Substitutions in a nanobody against the bacterial ATP synthase epsilon chain

Target, ATP synthase epsilon chain: MANTLKLEIVTPSAVVYSEDVSLVALPGRQGDMGIYPNHVPLMTKVAAGEVEVTRDGQKEMLAVGEGFAEVTGDRVSILTDMAALEADIDEAKAEEALKAAEDRLKGESLSDEQVIAAEAAAAAALAQLKVKRRNR

Starting nanobody, numbered sequentially along the chain: QVQLQESGGGLVQPGGSLRLSCIASGRTSSLDIMGWFRQVPGKERTFVSGILLDYDSTYYVNSVKGRFTISRDRAKNTVYLQMNSLKPEDTAVYYCAAADDDEYRTYWGQGTQVTVSS

The two are predicted to dock like this:
Amino acid sequence: MANTLKLEIVTPSAVVYSEDVSLVALPGRQGDMGIYPNHVPLMTKVAAGEVEVTRDGQKEMLAVGEGFAEVTGDRVSILTDMAALEADIDEAKAEEALKAAEDRLKGESLSDEQVIAAEAAAAAALAQLKVKRRNR
Amino acid sequence: QVQLQESGGGLVQPGGSLRLSCIASGRTSSLDIMGWFRQVPGKERTFVSGILLDYDSTYYVNSVKGRFTISRDRAKNTVYLQMNSLKPEDTAVYYCAAADDDEYRTYWGQGTQVTVSS
Repeated sequence: MANTLKLEIVTPSAVVYSEDVSLVALPGRQGDMGIYPNHVPLMTKVAAGEVEVTRDGQKEMLAVGEGFAEVTGDRVSILTDMAALEADIDEAKAEEALKAAEDRLKGESLSDEQVIAAEAAAAAALAQLKVKRRNR
Repeated sequence: QVQLQESGGGLVQPGGSLRLSCIASGRTSSLDIMGWFRQVPGKERTFVSGILLDYDSTYYVNSVKGRFTISRDRAKNTVYLQMNSLKPEDTAVYYCAAADDDEYRTYWGQGTQVTVSS
């Protein structure tokens, strides 16, 4: 208990990650934020990017889209548009998604909602590529 | 600095509905997030639902999706949680929470009791 916290990473469609971990580094809007066991309660926005999890002395990487994190006691929940474990990322599909989002942003007469959605899709695809390519 | 006041809790039968309200007062212009947590005695406070105040993006814990709806009235600085199809496991004290994400500061209300029992 004192050396771990429960991390859940959830999208609208699935619980992508649910484990007891010793450290979570998440992409905050003002920079990366490290969450250790017994962190004070807070809510914060999550930027699209990389989440690094330390579990049993091993590091695991996930890509996340924009979202929201809640931290209470020995528990962290990340609620996000997209989350994927490194092993589950298809680099070619992520490149296609990035291209599609960039192409949508070149369109004329986009509503604010369309711009926001396309920018979020681009950021999520970039996060996936970053995670998959980190050893290159 | 920011004060949160919940209302709308009560006793309801399984399958029933309640609507919780949370009124924010004080320095509310700096708030970025509002939401609801709940707590069963002897257990930790857990997340229920949140709303981002810039574009009203909403988030829910899986156990309440499709049953609970978070919304807000910008003019009244009020956030609502519409709770439908209530189950005995929804019994808890519900806390309103609000966050100033720029200062990593979260404010909490005093809680309102929801009891689902026949």

All structures and binding changes here are computed predictions, unconfirmed by measurement.

1. Q: What's the predicted binding outcome of Y59F/Y104F? A: A reduction. In the parent sequence, Y59 (CDR2) rests against target G67, F68 and L79, and Y104 (CDR3) against target M33 and T44. Both rings lose only a hydroxyl, yet the candidate cannot be placed reliably. The old contacts don't explain why.

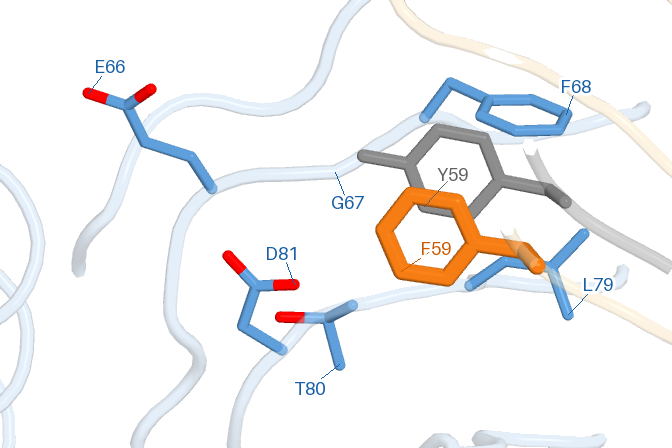
Y59F near target G67, F68 and L79, with the old side chain gray, the new one orange and target residues blue. Each close-up shows one of several predicted models, with close polar atoms joined by dashes; the discussion ignores those that don't recur across predictions.

2. Q: Does D32Q/Y59M strengthen, weaken or preserve binding? A: Weakens it, by this estimate, with no dependable pose. Glutamine removes a CDR1 negative charge that grazes target K45, while flexible methionine replaces the ring lying on target F68 and L79. Either could be responsible.

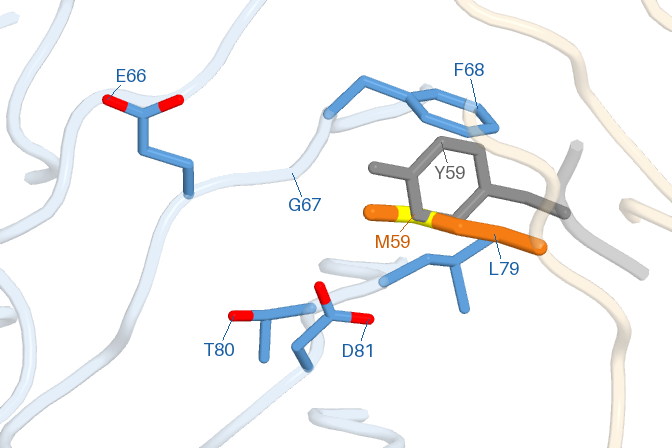
Y59M near target G67, F68 and L79.

3. Q: How would you characterise the binding outcome of A97Y/A99L/T106K? A: Severely impaired binding is predicted, and the pose is uncertain. In CDR3, both alanines sit against target M43, and T106 hydrogen-bonds to its backbone. Three larger side chains may overcrowd this close fit.

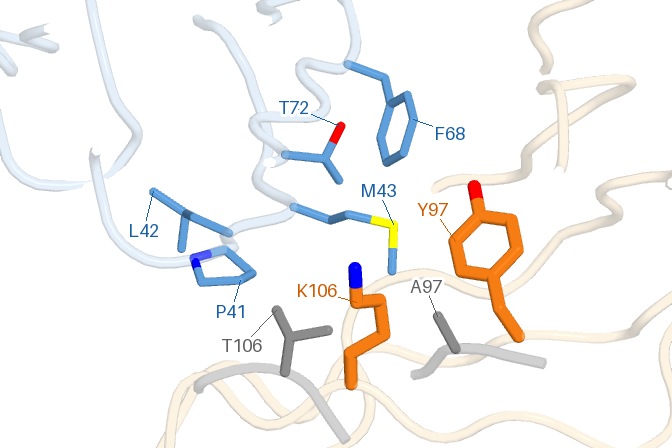
T106K and A97Y near target P41, L42 and M43.

4. Q: Should A99F/T106Y be considered a gain-of-binding variant? A: No, it is predicted to lose binding. Aromatic rings replace two small CDR3 residues that meet target M43. No reliable pose emerges, again suggesting limited room there.

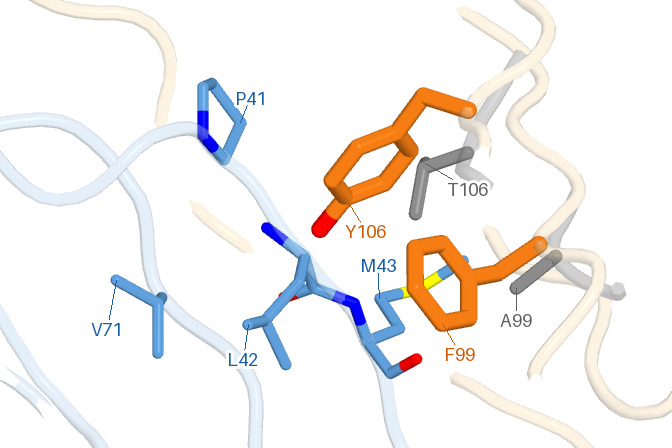
T106Y and A99F near target P41, L42 and M43.

5. Q: What's the predicted binding outcome of I51R/Y55K/Y59L? A: An improvement, making this the parent sequence. In CDR2, Y55 lay against target I116, whereas K55 forms salt bridges with target E66 and D81. L59 keeps hydrophobic contact with target F68 and L79, trading G67 for S77. R51 only brushes target F68, which binder L52 now meets and F47 leaves. Binder D54 loses its salt bridge to target K45. The new charge pairing plausibly helps, but no substitution is isolated.

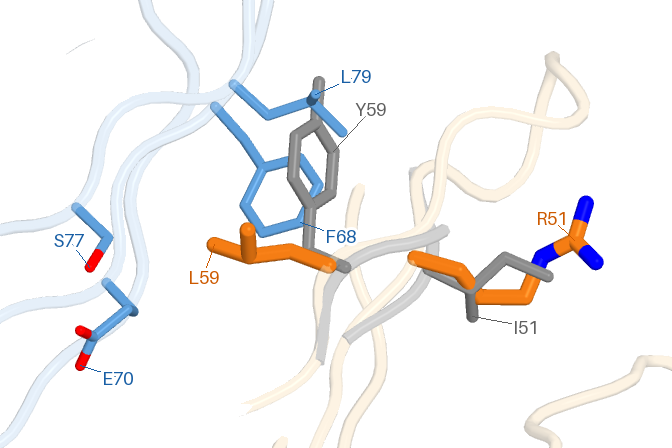
Y59L and I51R near target F68, S77 and L79, with the old binder laid onto the new pose.

6. Q: Does R51K/A97G/Y104D strengthen, weaken or preserve binding? A: Weakens it, by this estimate. Y104 lay on target M33, but the short, charged aspartate makes no lasting contact. K51 loses arginine's faint touch on target F68, and G97, like alanine, just grazes target M43. The binder shifts, and its K55 parts from target D81. Losing the ring on M33 may contribute.

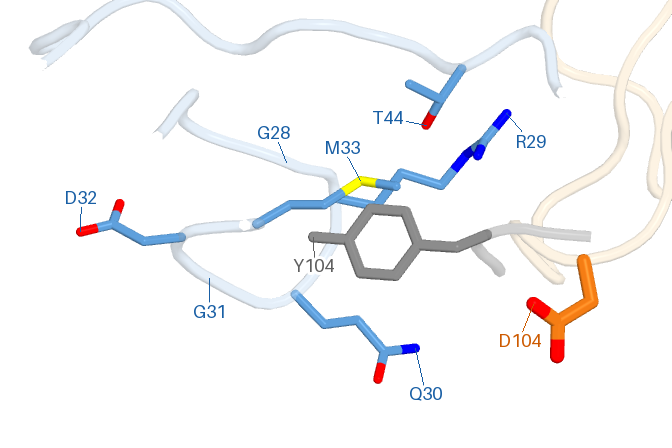
Y104D near target G31, M33 and T44.

7. Q: How would you characterise the binding outcome of D32L/A98E/Y104S? A: Greatly impaired binding is predicted, with no trustworthy pose. Leucine cannot keep the salt bridge that binder D32 now makes with target K45. Serine removes the ring from target M33, and glutamate puts a charge in CDR3 near hydrophobic target M43. Each is a plausible cost.

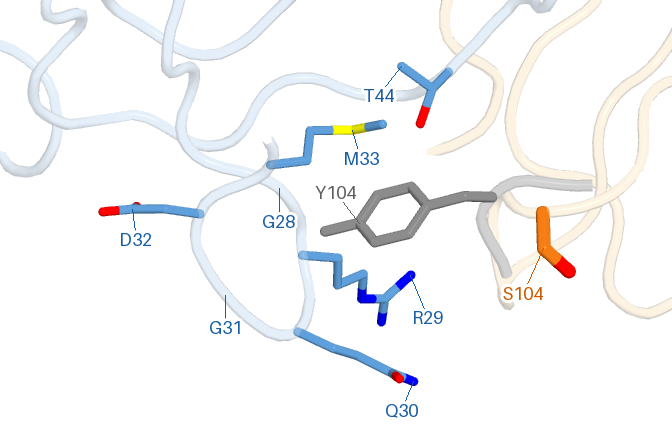
Y104S near target G31, M33 and T44.

8. Q: Should I33L/L52M be considered a gain-of-binding variant? A: No, a large loss is predicted. L33 (CDR1) keeps isoleucine's contacts with target M43, T44, K45 and F68, and M52 (CDR2) keeps leucine's with target G67 and F68. Binder D54 regains target K45, while L59 leaves target S77. Such similar contacts don't account for the drop.

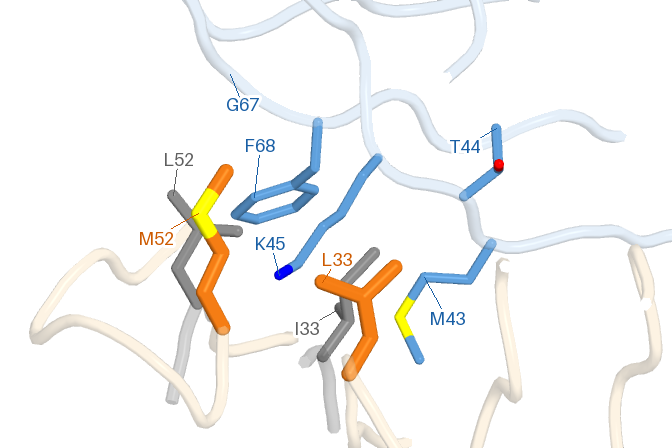
I33L and L52M near target M43, K45, G67 and F68.

9. Q: What's the predicted binding outcome of G50D/A97P/D101N? A: A large reduction, leaving the pose unresolved. D101 (CDR3) lay against target R29 and K45, and asparagine removes a charge suited to those basic residues. Aspartate adds charge to CDR2 near target F68, and proline may distort the base of CDR3 beside target M43.

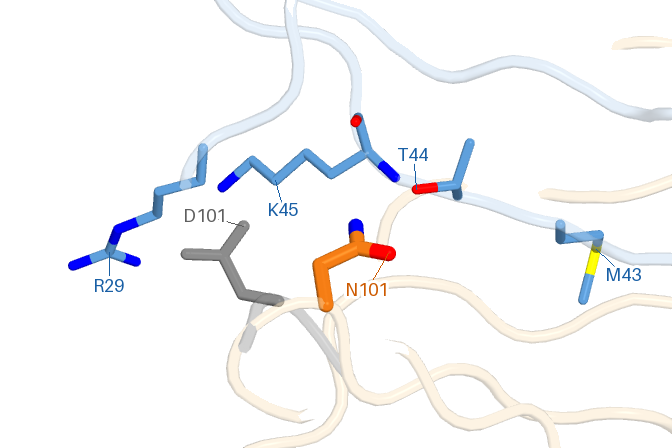
D101N near target R29 and K45, with the variant laid onto the earlier design's pose.

10. Q: Does L52M/D54N strengthen, weaken or preserve binding? A: Strengthens it greatly, by this estimate, and it becomes the parent sequence. M52 covers target G67 and F68 as leucine did, and neither residue at CDR2 position 54 holds a steady contact. The gains are in the binder framework: E44 hydrogen-bonds to the backbone of target G73, R45 meets target P41, and F47 returns to target F68. Binder L59 leaves target S77. Since L52M also appears in candidate 8, its partner substitution evidently matters, though local contacts don't show how.

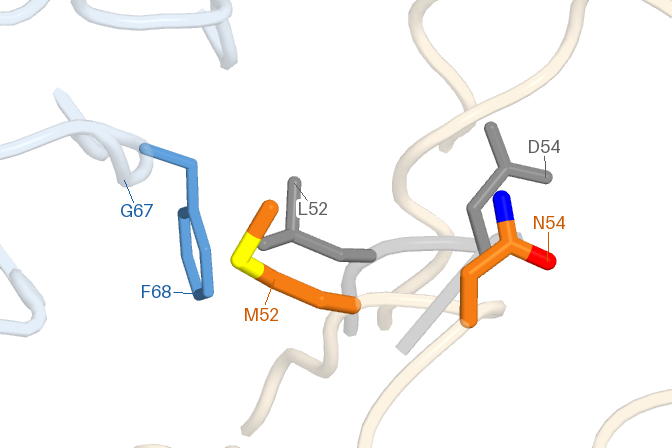
L52M and D54N near target G67 and F68.

11. Q: How would you characterise the binding outcome of I33L/A97V/T106L? A: Strongly impaired binding is predicted, with no convincing pose. All three original residues meet target M43. Valine adds bulk, and leucine at 106 lacks the hydroxyl that probably bonds to the M43 backbone. I33L features in a second steep decline, suggesting, without proving, that leucine's shape fits poorly.

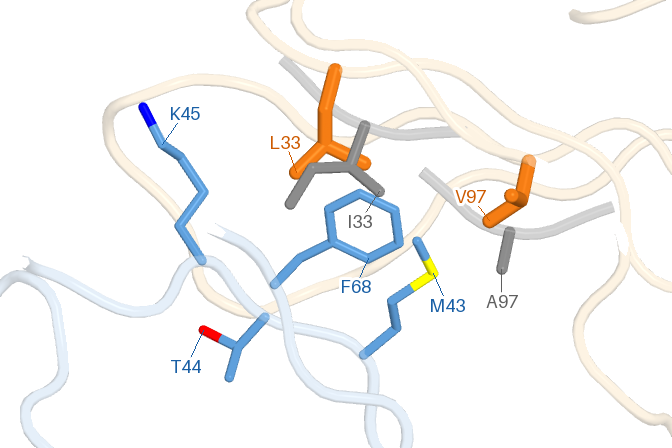
I33L and A97V near target M43, K45 and F68.

12. Q: Should M34E/M52A/T106R be considered a gain-of-binding variant? A: No, it is expected to lose much binding, and its placement is uncertain. Alanine shortens the side chain covering target G67 and F68, and arginine replaces the threonine bonded to target M43. M34 (CDR1) scarcely reaches the target and usually faces a nanobody's core, so glutamate might disturb the fold.

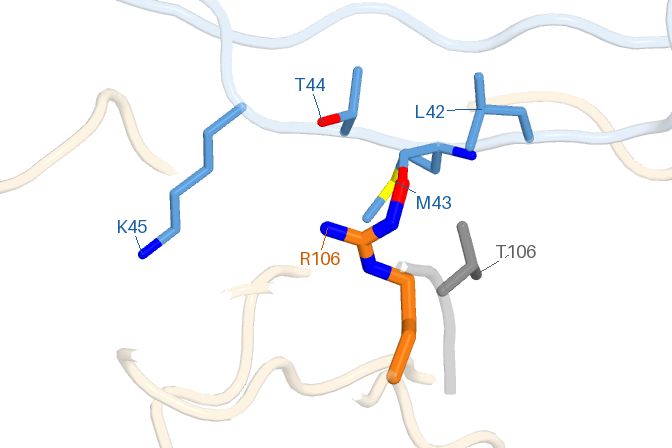
T106R near target L42, M43 and T44.

13. Q: What's the predicted binding outcome of G50D/S57F/E103T? A: A reduction. In CDR2, S57 only skimmed target L79 and D81, while F57 spreads over target V10, T11, P12, L79 and T80. However, D50 presses on target M43 and E70, where glycine merely brushed F68, bringing like charges together. T103 (CDR3) loses glutamate's backbone hydrogen bond to target T44, and binder D32 loses its salt bridge to target K45. These costs may outweigh the added packing.

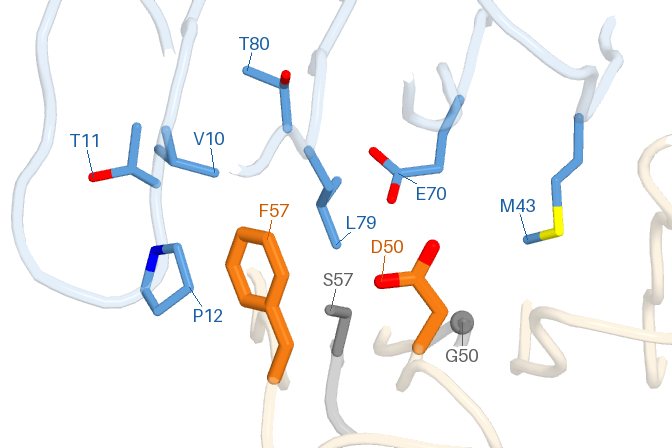
S57F and G50D near target P12, M43, E70 and L79.

14. Q: Does D32S/I33A/E103Y strengthen, weaken or preserve binding? A: Strengthens it, by this estimate, and it becomes the parent sequence. S32 still touches target K45, without a salt bridge. A33 keeps target F68 but releases M43 and K45. Y103 gives up the backbone bond to target T44, only grazing it and Q30. Elsewhere, binder E44, K55 and S57 settle against target P41, D81 and L79, respectively. Smaller CDR1 side chains may let the binder seat better, though none is tested alone.

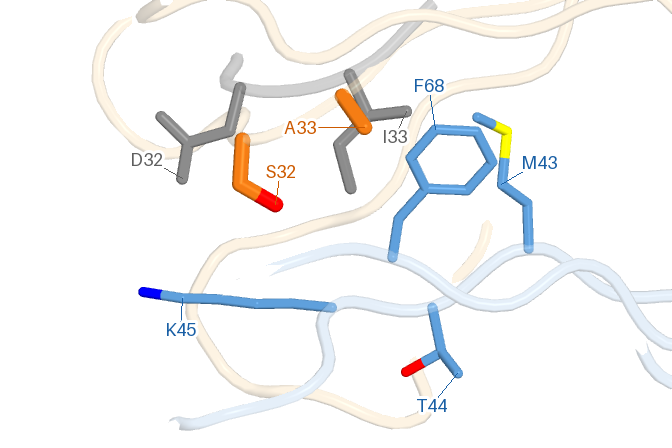
I33A and D32S near target M43, K45 and F68.

15. Q: How would you characterise the binding outcome of S32K/G35K/S57N? A: Sharply impaired binding is predicted, without a reliable pose. K32 could repel target K45, which serine touched. K35 puts a long, charged chain where a CDR1 glycine skimmed target M43, and asparagine enlarges the polar residue against target L79.

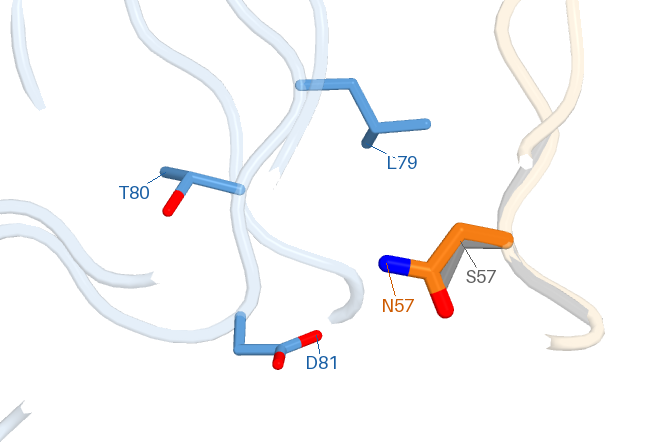
S57N near target L79 and D81, with the variant laid onto the earlier design's pose.

16. Q: Should D101M/D102N/Y103F be considered a gain-of-binding variant? A: No, a large loss is predicted. D101 formed a salt bridge with target K45, which methionine only grazes. N102 turns a faint touch on target R29 into a hydrogen bond, and F103 remains marginal at target T44. Binder E44 and T106 lose packing on target P41 and L42. Removing two CDR3 acids beside a basic patch is a likely cause.

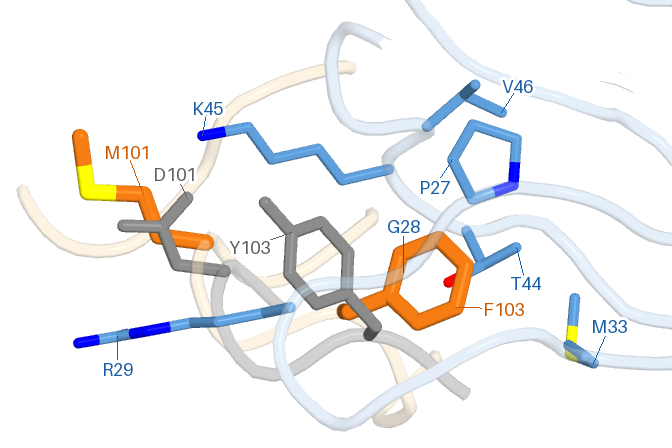
Y103F and D101M near target R29, T44 and K45.

The best design is candidate 14, carrying D32S/I33A/I51R/L52M/D54N/Y55K/Y59L/E103Y. It is predicted to bind far better than the start, with a confidently modelled interface.

Final sequence: QVQLQESGGGLVQPGGSLRLSCIASGRTSSLSAMGWFRQVPGKERTFVSGRMLNKDSTLYVNSVKGRFTISRDRAKNTVYLQMNSLKPEDTAVYYCAAADDDYYRTYWGQGTQVTVSS

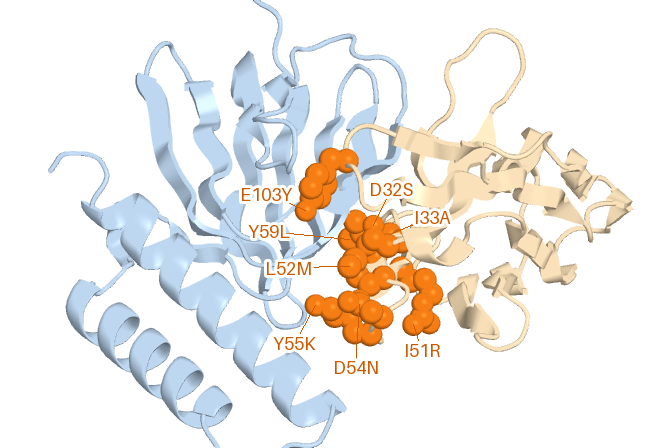
The final complex, target pale blue and binder pale orange, with side chains that differ from the start as orange spheres.

The predictions favor hydrophobic cover of the target's strands: binder A33, F47, M52 and L59 on target F68, with L59 also on L79, and binder F37, A97 and A99 on target M43. They favor threonine at 106 to bond with the M43 backbone, and tyrosine at 104 to pack on target M33 and bond with the G31 and M33 backbone. Complementary charges flank this surface, with binder K55 at target D81 and binder D101 at target K45, while framework E44, R45 and W108 meet target P41.

Because substitutions came in groups, what to avoid is inferred. The predictions disfavor bulk at binder 97, 99 and 106, leucine at 33, loss of Y104 or D101, an acid at 50 near target E70, and lysine at 32 facing target K45.